Client: The target is a bacterial DNA-binding transcriptional regulator of the ArsR family, and the binder is a nanobody.

Target sequence: MTDPLSAAAEPNRRRLLQLLASGPQSVTELAGQFPVTRSAISQHLLVLAEAGLVAAEKSGRQRFYRVVPDGLRRLQAEIDRFWTAELDLLVADADELHRAGAHPPPGDPDSHDPDSHDPHSQE

Starting nanobody: QLQLVESGGGLVQAGGSMRLSCAASGTIILNAVGWHRQAPGKQRELVAKILLGLTDYDDSVKGRFTISRDNTKNTVYLQMNSLKVEDTAVYYCAAKRLGDDTRIYWGQGTQVTVSS

Predicted complex (target, then binder):
Amino acid sequence: MTDPLSAAAEPNRRRLLQLLASGPQSVTELAGQFPVTRSAISQHLLVLAEAGLVAAEKSGRQRFYRVVPDGLRRLQAEIDRFWTAELDLLVADADELHRAGAHPPPGDPDSHDPDSHDPHSQE
Amino acid sequence: QLQLVESGGGLVQAGGSMRLSCAASGTIILNAVGWHRQAPGKQRELVAKILLGLTDYDDSVKGRFTISRDNTKNTVYLQMNSLKVEDTAVYYCAAKRLGDDTRIYWGQGTQVTVSS
Repeated sequence: MTDPLSAAAEPNRRRLLQLLASGPQSVTELAGQFPVTRSAISQHLLVLAEAGLVAAEKSGRQRFYRVVPDGLRRLQAEIDRFWTAELDLLVADADELHRAGAHPPPGDPDSHDPDSHDPHSQE
Repeated sequence: QLQLVESGGGLVQAGGSMRLSCAASGTIILNAVGWHRQAPGKQRELVAKILLGLTDYDDSVKGRFTISRDNTKNTVYLQMNSLKVEDTAVYYCAAKRLGDDTRIYWGQGTQVTVSS
């Protein structure tokens, strides 16, 4: 299964997507920005391509990759489900806090951290 | 751990412009960012989002707001033009890392007040 969210789970593939968001790059250019082999980068790019997030083009002897807009739209749609679920939880928390006369705490929209003195602490 | 810090809010006249910034306090690269707002007595709502250059907007802000990303600074901006009194709210940035991580990281919020 090569769905976009699973393809983007690996840190090197996330980095590749971010680099390609600034424009197409060759495999050689991309590999030069990672501490792994060119072959490993090519394998990551194939996984992203199978998920429809990037596409390869040949230009002379070089193979260039670019992001695919429709692939990014599908990935965004998967991420949108998380925004919706989190906003529903924030509404429930805000309603309880509003009844108690308090504002919702910023920076921790999850409901599981009642014992932190520092809202910027790890979860 | 990961903190998002909003800045740039304040008081502005209707018709004016303002730019908000959302910066990460770590080494984690922001991949999916949404700007949300919450007006008094209303639910928090998503107004703009960006994923790797792909942007989208709530209909109420289309043509007036622009979300953008500076990858070299790990910062996302919300440019707000032609502001209306109805845009008055606390604005929050939120970020989700791509992949299986289900966590959403929220900033503390910055107040935007649009006076007539």

Where does it sit?

Consultant: On target helices that offer nonpolar side chains, including Leu72, Ile79, Phe82 and Trp83, alongside polar Arg14, Gln18 and Asp80. Numbering is sequential along each chain, without an antibody scheme. All structures and binding effects here are computed, and none has been tested experimentally.

Client: Each trial builds on the best design so far, the baseline. In CDR1, Ile29 rests against target Arg15 and Gln18. Does I29P damage binding?

Consultant: It doesn't; predicted binding is about the same, and the baseline stays. The pose shifts and proline only grazes Gln18, so isoleucine's contacts seem dispensable in this design.

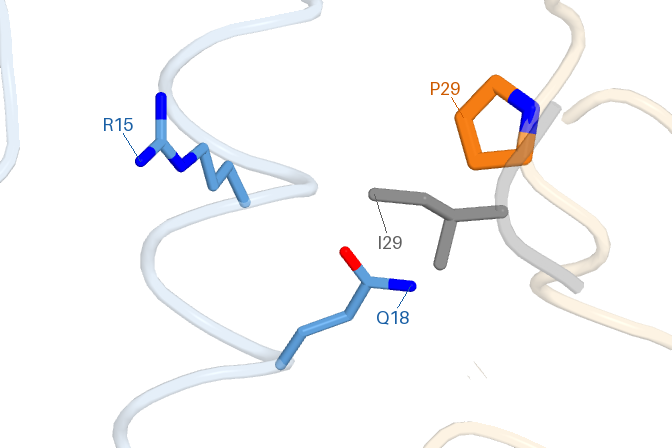
I29P beside target Arg15 and Gln18, with the old side chain gray, the new one orange and target residues blue. Throughout, dashed lines are the polar contacts of just the one model drawn; the text goes by what most predictions agree on, which may be fewer bonds.

Client: Asn31 in CDR1 brushes target Arg14 and Gln18. Does binding drop with N31R?

Consultant: Yes, it drops sharply in the prediction, leaving no reliable pose. Arginine may be too long here, and target Arg14 could repel it.

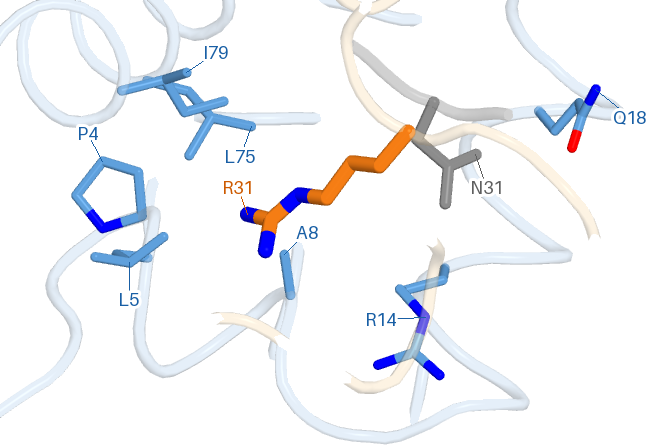
N31R laid onto the baseline pose, near target Arg14, Gln18, Leu75 and Ile79.

Client: Arg103 in CDR3 just reaches Glu123 at the target's end. Does binding rise after R103Y?

Consultant: No, predicted binding falls, and the pose becomes uncertain. Losing a positive charge near the acidic tail might matter, but so faint a contact explains little.

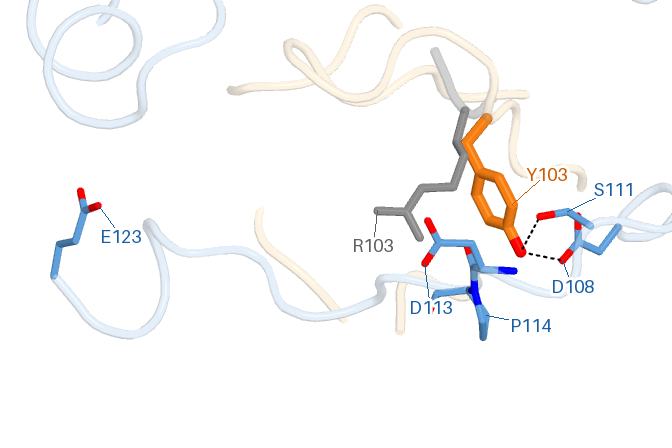
R103Y with target Asp108, Asp113 and Glu123.

Client: Gly99 in CDR3 skims target Leu5, Ala8 and Ala9. Does G99F harm binding?

Consultant: It does; modelled binding suffers badly, with no convincing placement. There may be no room for a ring so close to the target helix.

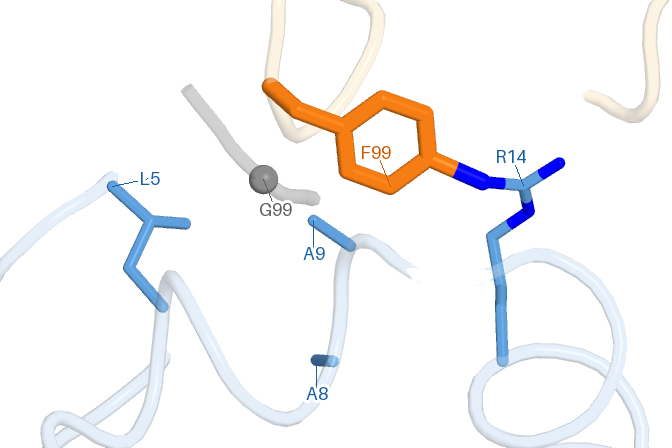
G99F with target Leu5, Ala8, Ala9 and Arg14.

Client: Arg97 in CDR3 lies against target Arg14, another positive residue. Judge R97V: does binding drop?

Consultant: No, predicted binding climbs, and R97V joins the baseline. Valine hardly touches Arg14, and binder Lys49 loses its packing against target Asp80 while keeping their salt bridge. Relief from charge repulsion probably outweighs the lost contact.

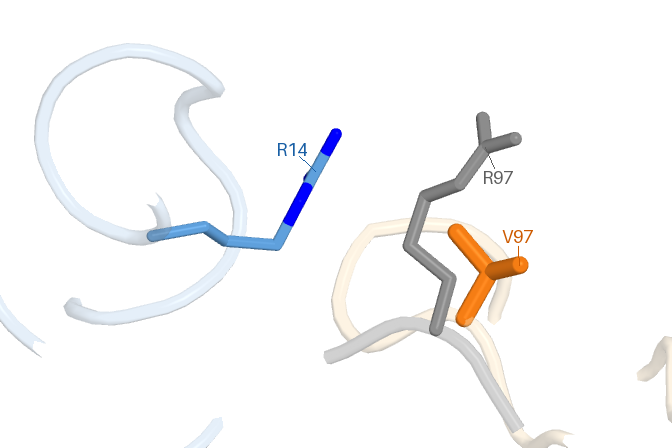
R97V beside target Arg14.

Client: In this baseline, binder Gly99 grazes only target Ala9. Does binding rise with G99V?

Consultant: No, it is predicted to fall steeply, without a dependable pose. Even valine may be too bulky, or the loop may need a backbone shape that glycine adopts more easily.

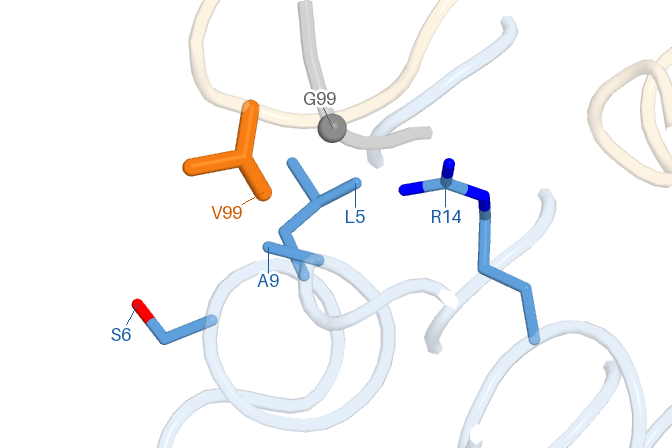
G99V laid onto the baseline pose, near target Leu5, Ser6, Ala9 and Arg14.

Client: Leu52 in CDR2 nestles against target Leu17, Gln18 and Leu72. Is L52H damaging?

Consultant: It is; computed binding suffers greatly, and no trustworthy pose emerges. A rigid, polar ring is probably a poor match for the two target leucines.

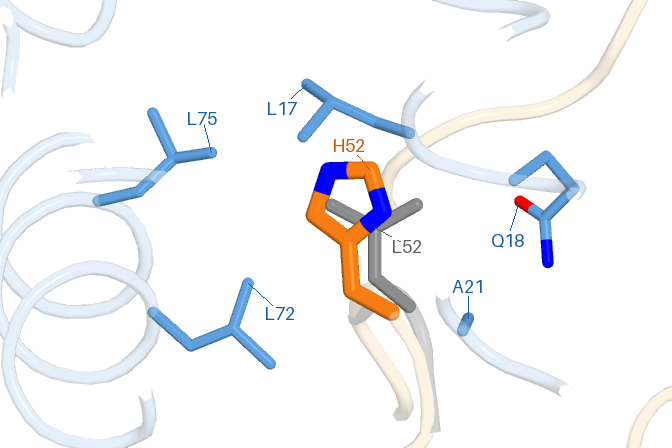
L52H laid onto the baseline pose, among target Leu17, Gln18, Ala21 and Leu72.

Client: Back to binder Gly99 and its light touch on target Ala9. Does binding drop with G99K?

Consultant: Yes, predicted binding drops heavily, again with no clear pose. Target Arg14 could repel lysine, but uncharged replacements also fare badly, so tight space or backbone shape is the likelier shared cause.

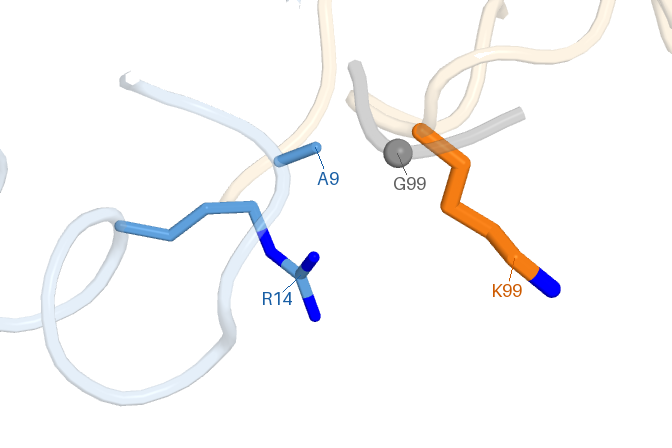
G99K with target Ala9 and Arg14.

Client: Lys96 in CDR3 leans on target Ile79 and Phe82. Does binding rise after K96L?

Consultant: Yes, it rises in the model, and the mutation is carried forward. Leucine keeps both contacts and adds target Trp83, while the packing of binder Ala32 and Leu98 changes. This greasy patch probably prefers a hydrocarbon side chain to a partly buried charge.

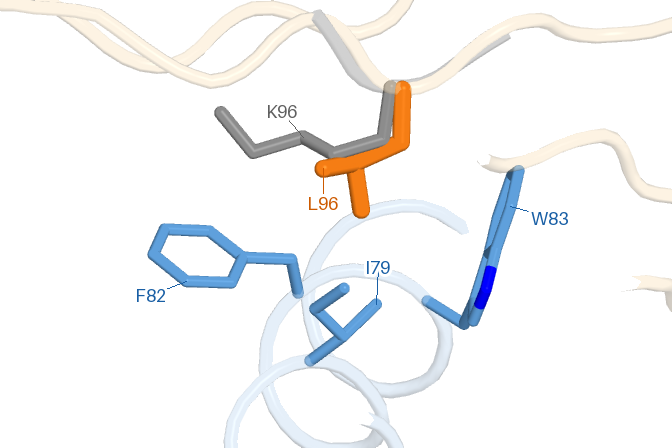
K96L with target Ile79, Phe82 and Trp83.

Client: Binder Leu52 still meets target Leu17, Gln18 and Leu72. Does L52V hurt binding?

Consultant: It doesn't; predicted binding improves, and L52V enters the baseline. Valine retains both leucine contacts, reaches target Ala21 and makes a backbone hydrogen bond to Gln18. Unlike histidine, it is compact and nonpolar, which may let the loop settle closer.

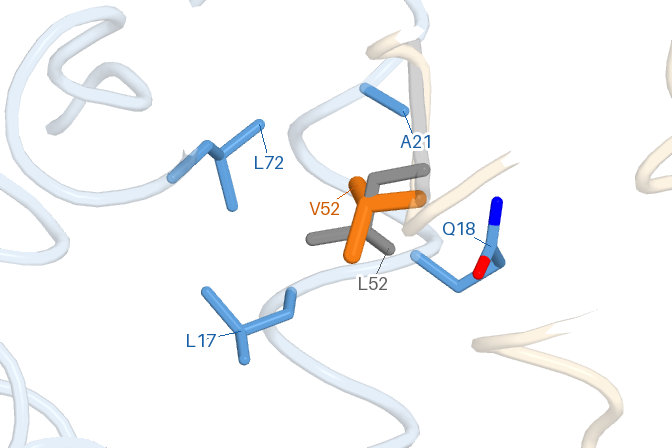
L52V among target Leu17, Gln18, Ala21 and Leu72.

Client: Its CDR2 neighbor Gly53 scarcely touches target Leu72. Does binding drop with G53D?

Consultant: No, it is expected to hold steady, so the baseline keeps glycine. Aspartate only brushes target Ala21, Val67 and Leu72. Hydrogen bonds to target Gln18 rearrange, with binder Val52 losing one and binder Asn74 gaining one, so the changes may cancel.

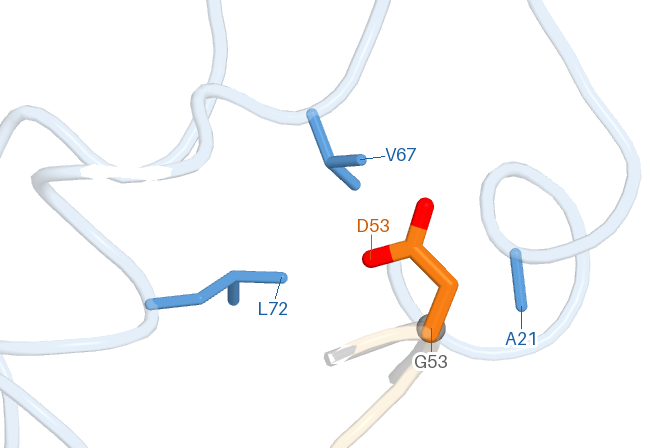
G53D near target Ala21, Val67 and Leu72.

Client: Binder Ile29 still lies against target Arg15 and Gln18. Does binding rise after I29N?

Consultant: No, modelled binding falls a long way. Asparagine merely skims target Arg14, Arg15 and Gln18, and binder Asn31, Val52 and Asn71 each lose a hydrogen bond to Gln18. Since proline is tolerated, albeit on an earlier baseline, nonpolar character may matter more here than exact shape.

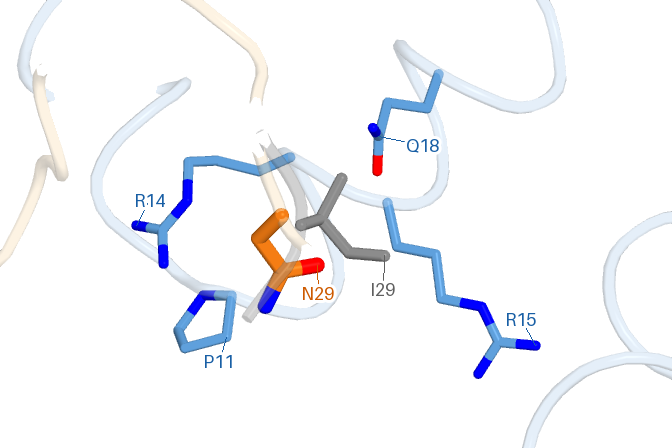
I29N with target Pro11, Arg14, Arg15 and Gln18.

Client: Binder Leu96 covers target Ile79, Phe82 and Trp83. Does L96N damage binding?

Consultant: It does; predicted binding suffers. Asparagine makes only glancing contact with all three. It is close to leucine in size but polar, which supports the inference that this position rewards nonpolar packing.

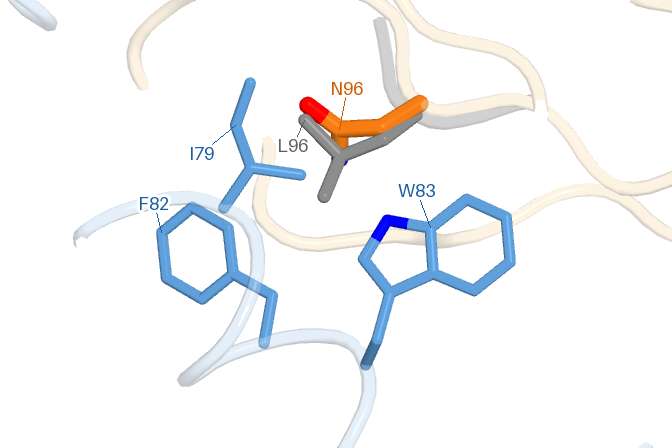
L96N with target Ile79, Phe82 and Trp83.

Client: Lys49 in CDR2 touches target Gln76 and forms a salt bridge with Asp80. Does binding drop in the K49S variant?

Consultant: Yes, the predicted drop is large, and the pose is unresolved. Serine is short and neutral, so losing the salt bridge is the likely cause.

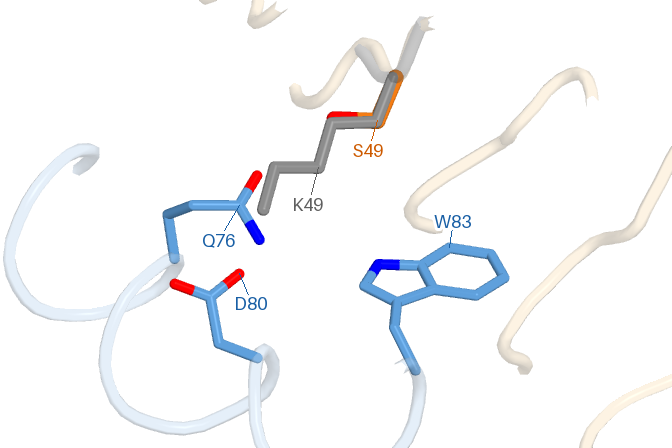
K49S laid onto the baseline pose, near target Gln76, Asp80 and Trp83.

Client: Take that same lysine, against target Gln76 and Asp80. Does binding rise with K49R?

Consultant: No, computed binding falls, though less than with serine. Arginine keeps the salt bridge and the Gln76 contact, but binder Leu54 loses its packing on Gln76, as does binder Arg44 on target Leu87. Charge alone seems insufficient, and the broader side chain may disturb the fit.

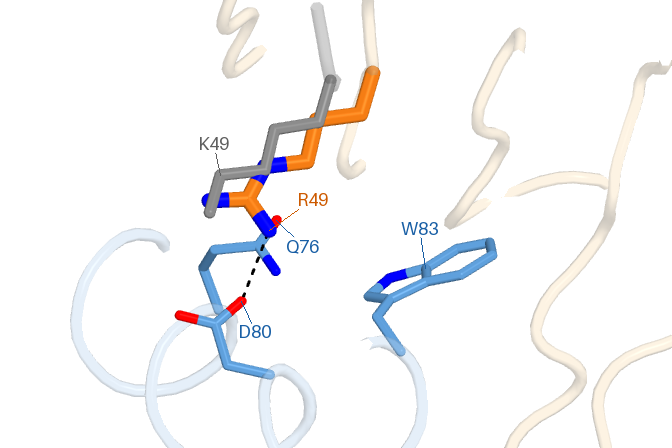
K49R with target Gln76, Asp80 and Trp83.

Client: Ala32 in CDR1 lightly touches target Ile79 and Trp83. Does A32L impair binding?

Consultant: It does; binding suffers severely in the prediction. Leucine presses against both residues, but binder Leu96 loses its hold on Trp83, and binder Trp106 loses a hydrogen bond to target Glu86. The added bulk appears to displace more useful contacts.

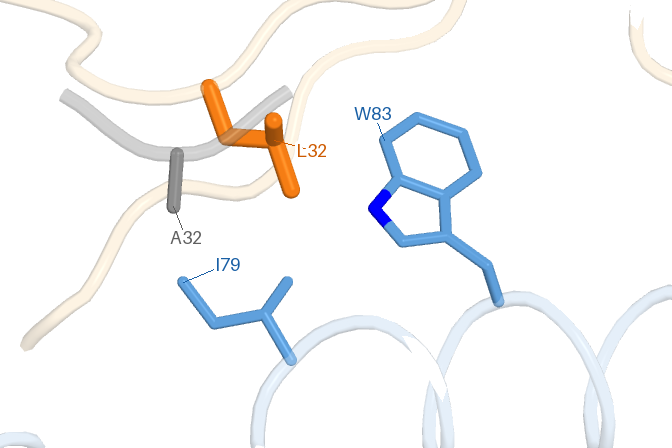
A32L beside target Ile79 and Trp83.

Client: Leu54 in CDR2 lies across target Leu72, Arg73 and Gln76. Does binding drop with L54D?

Consultant: Yes, predicted binding plunges, with no credible pose. Aspartate could in principle pair with Arg73, but this spot probably needs nonpolar cover for Leu72 and the carbon stems of its neighbors.

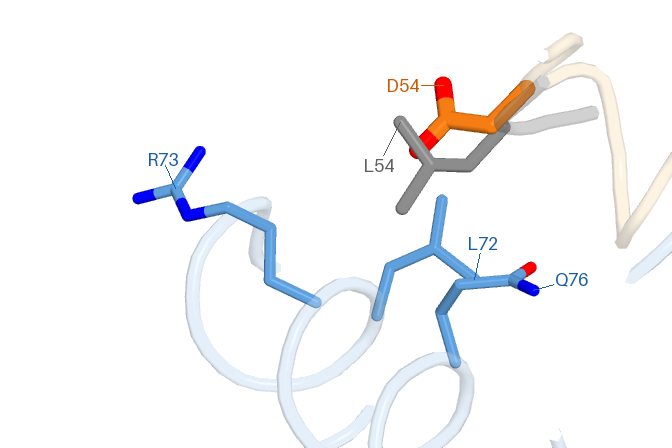
L54D with target Leu72, Arg73 and Gln76.

Client: Ala94 in CDR3 sits against target Trp83. Does binding rise after A94W?

Consultant: No, it is predicted to fall sharply, and the binder cannot be placed reliably. Alanine already reaches Trp83, so a large ring likely has nowhere to go.

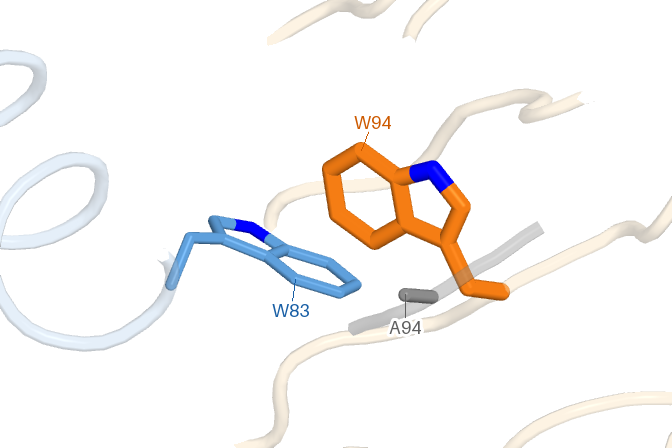
A94W beside target Trp83.

Client: Which design ranks best overall?

Consultant: The one carrying L52V, K96L and R97V. Its predicted binding is far better than the start's, and its interface is modelled with confidence.

Its sequence: QLQLVESGGGLVQAGGSMRLSCAASGTIILNAVGWHRQAPGKQRELVAKILVGLTDYDDSVKGRFTISRDNTKNTVYLQMNSLKVEDTAVYYCAALVLGDDTRIYWGQGTQVTVSS

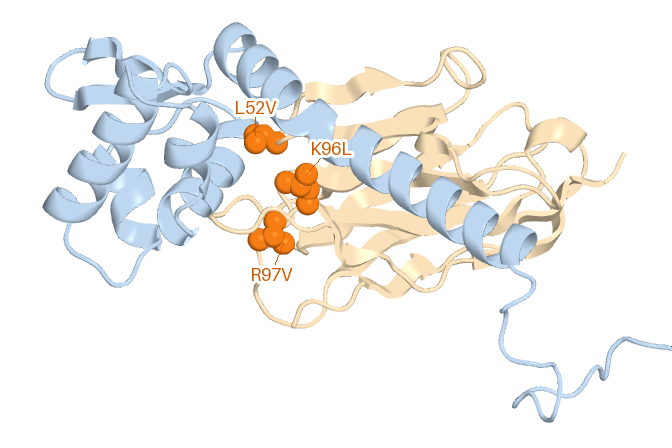
The whole final complex, with the target pale blue, the binder pale orange and the side chains changed by L52V, K96L and R97V as orange spheres.

Client: So what does this target want from a binder?

Consultant: The predictions favor well-fitted nonpolar side chains on two patches. Binder Ala94, Leu96 and Ile104 together cover target Ile79, Phe82 and Trp83, while framework His36, Arg44 and Trp106 extend the contact toward target Leu87 and Leu90. Binder Leu51, Val52 and Leu54 cover the region around target Leu17, Leu72 and Leu75. Of these binder positions, only 52, 54, 94 and 96 are varied here, so the case for the others rests on modelled contacts.

Among polar contacts, the predictions favor lysine at binder position 49 for target Asp80, and hydrogen bonds to target Gln18 from binder Asn31, Asn71 and the Val52 backbone, with a nonpolar residue nearby at 29. Beside target Arg14, they prefer neutral valine at binder position 97.

On the binder, they argue against arginine at 31 or 97, polar replacements at 29, 52, 54 or 96, and trading Arg103 for tyrosine. They also favor leaving Ala32, Ala94 and Gly99 small: every larger side chain tried at those positions carries a heavy predicted cost.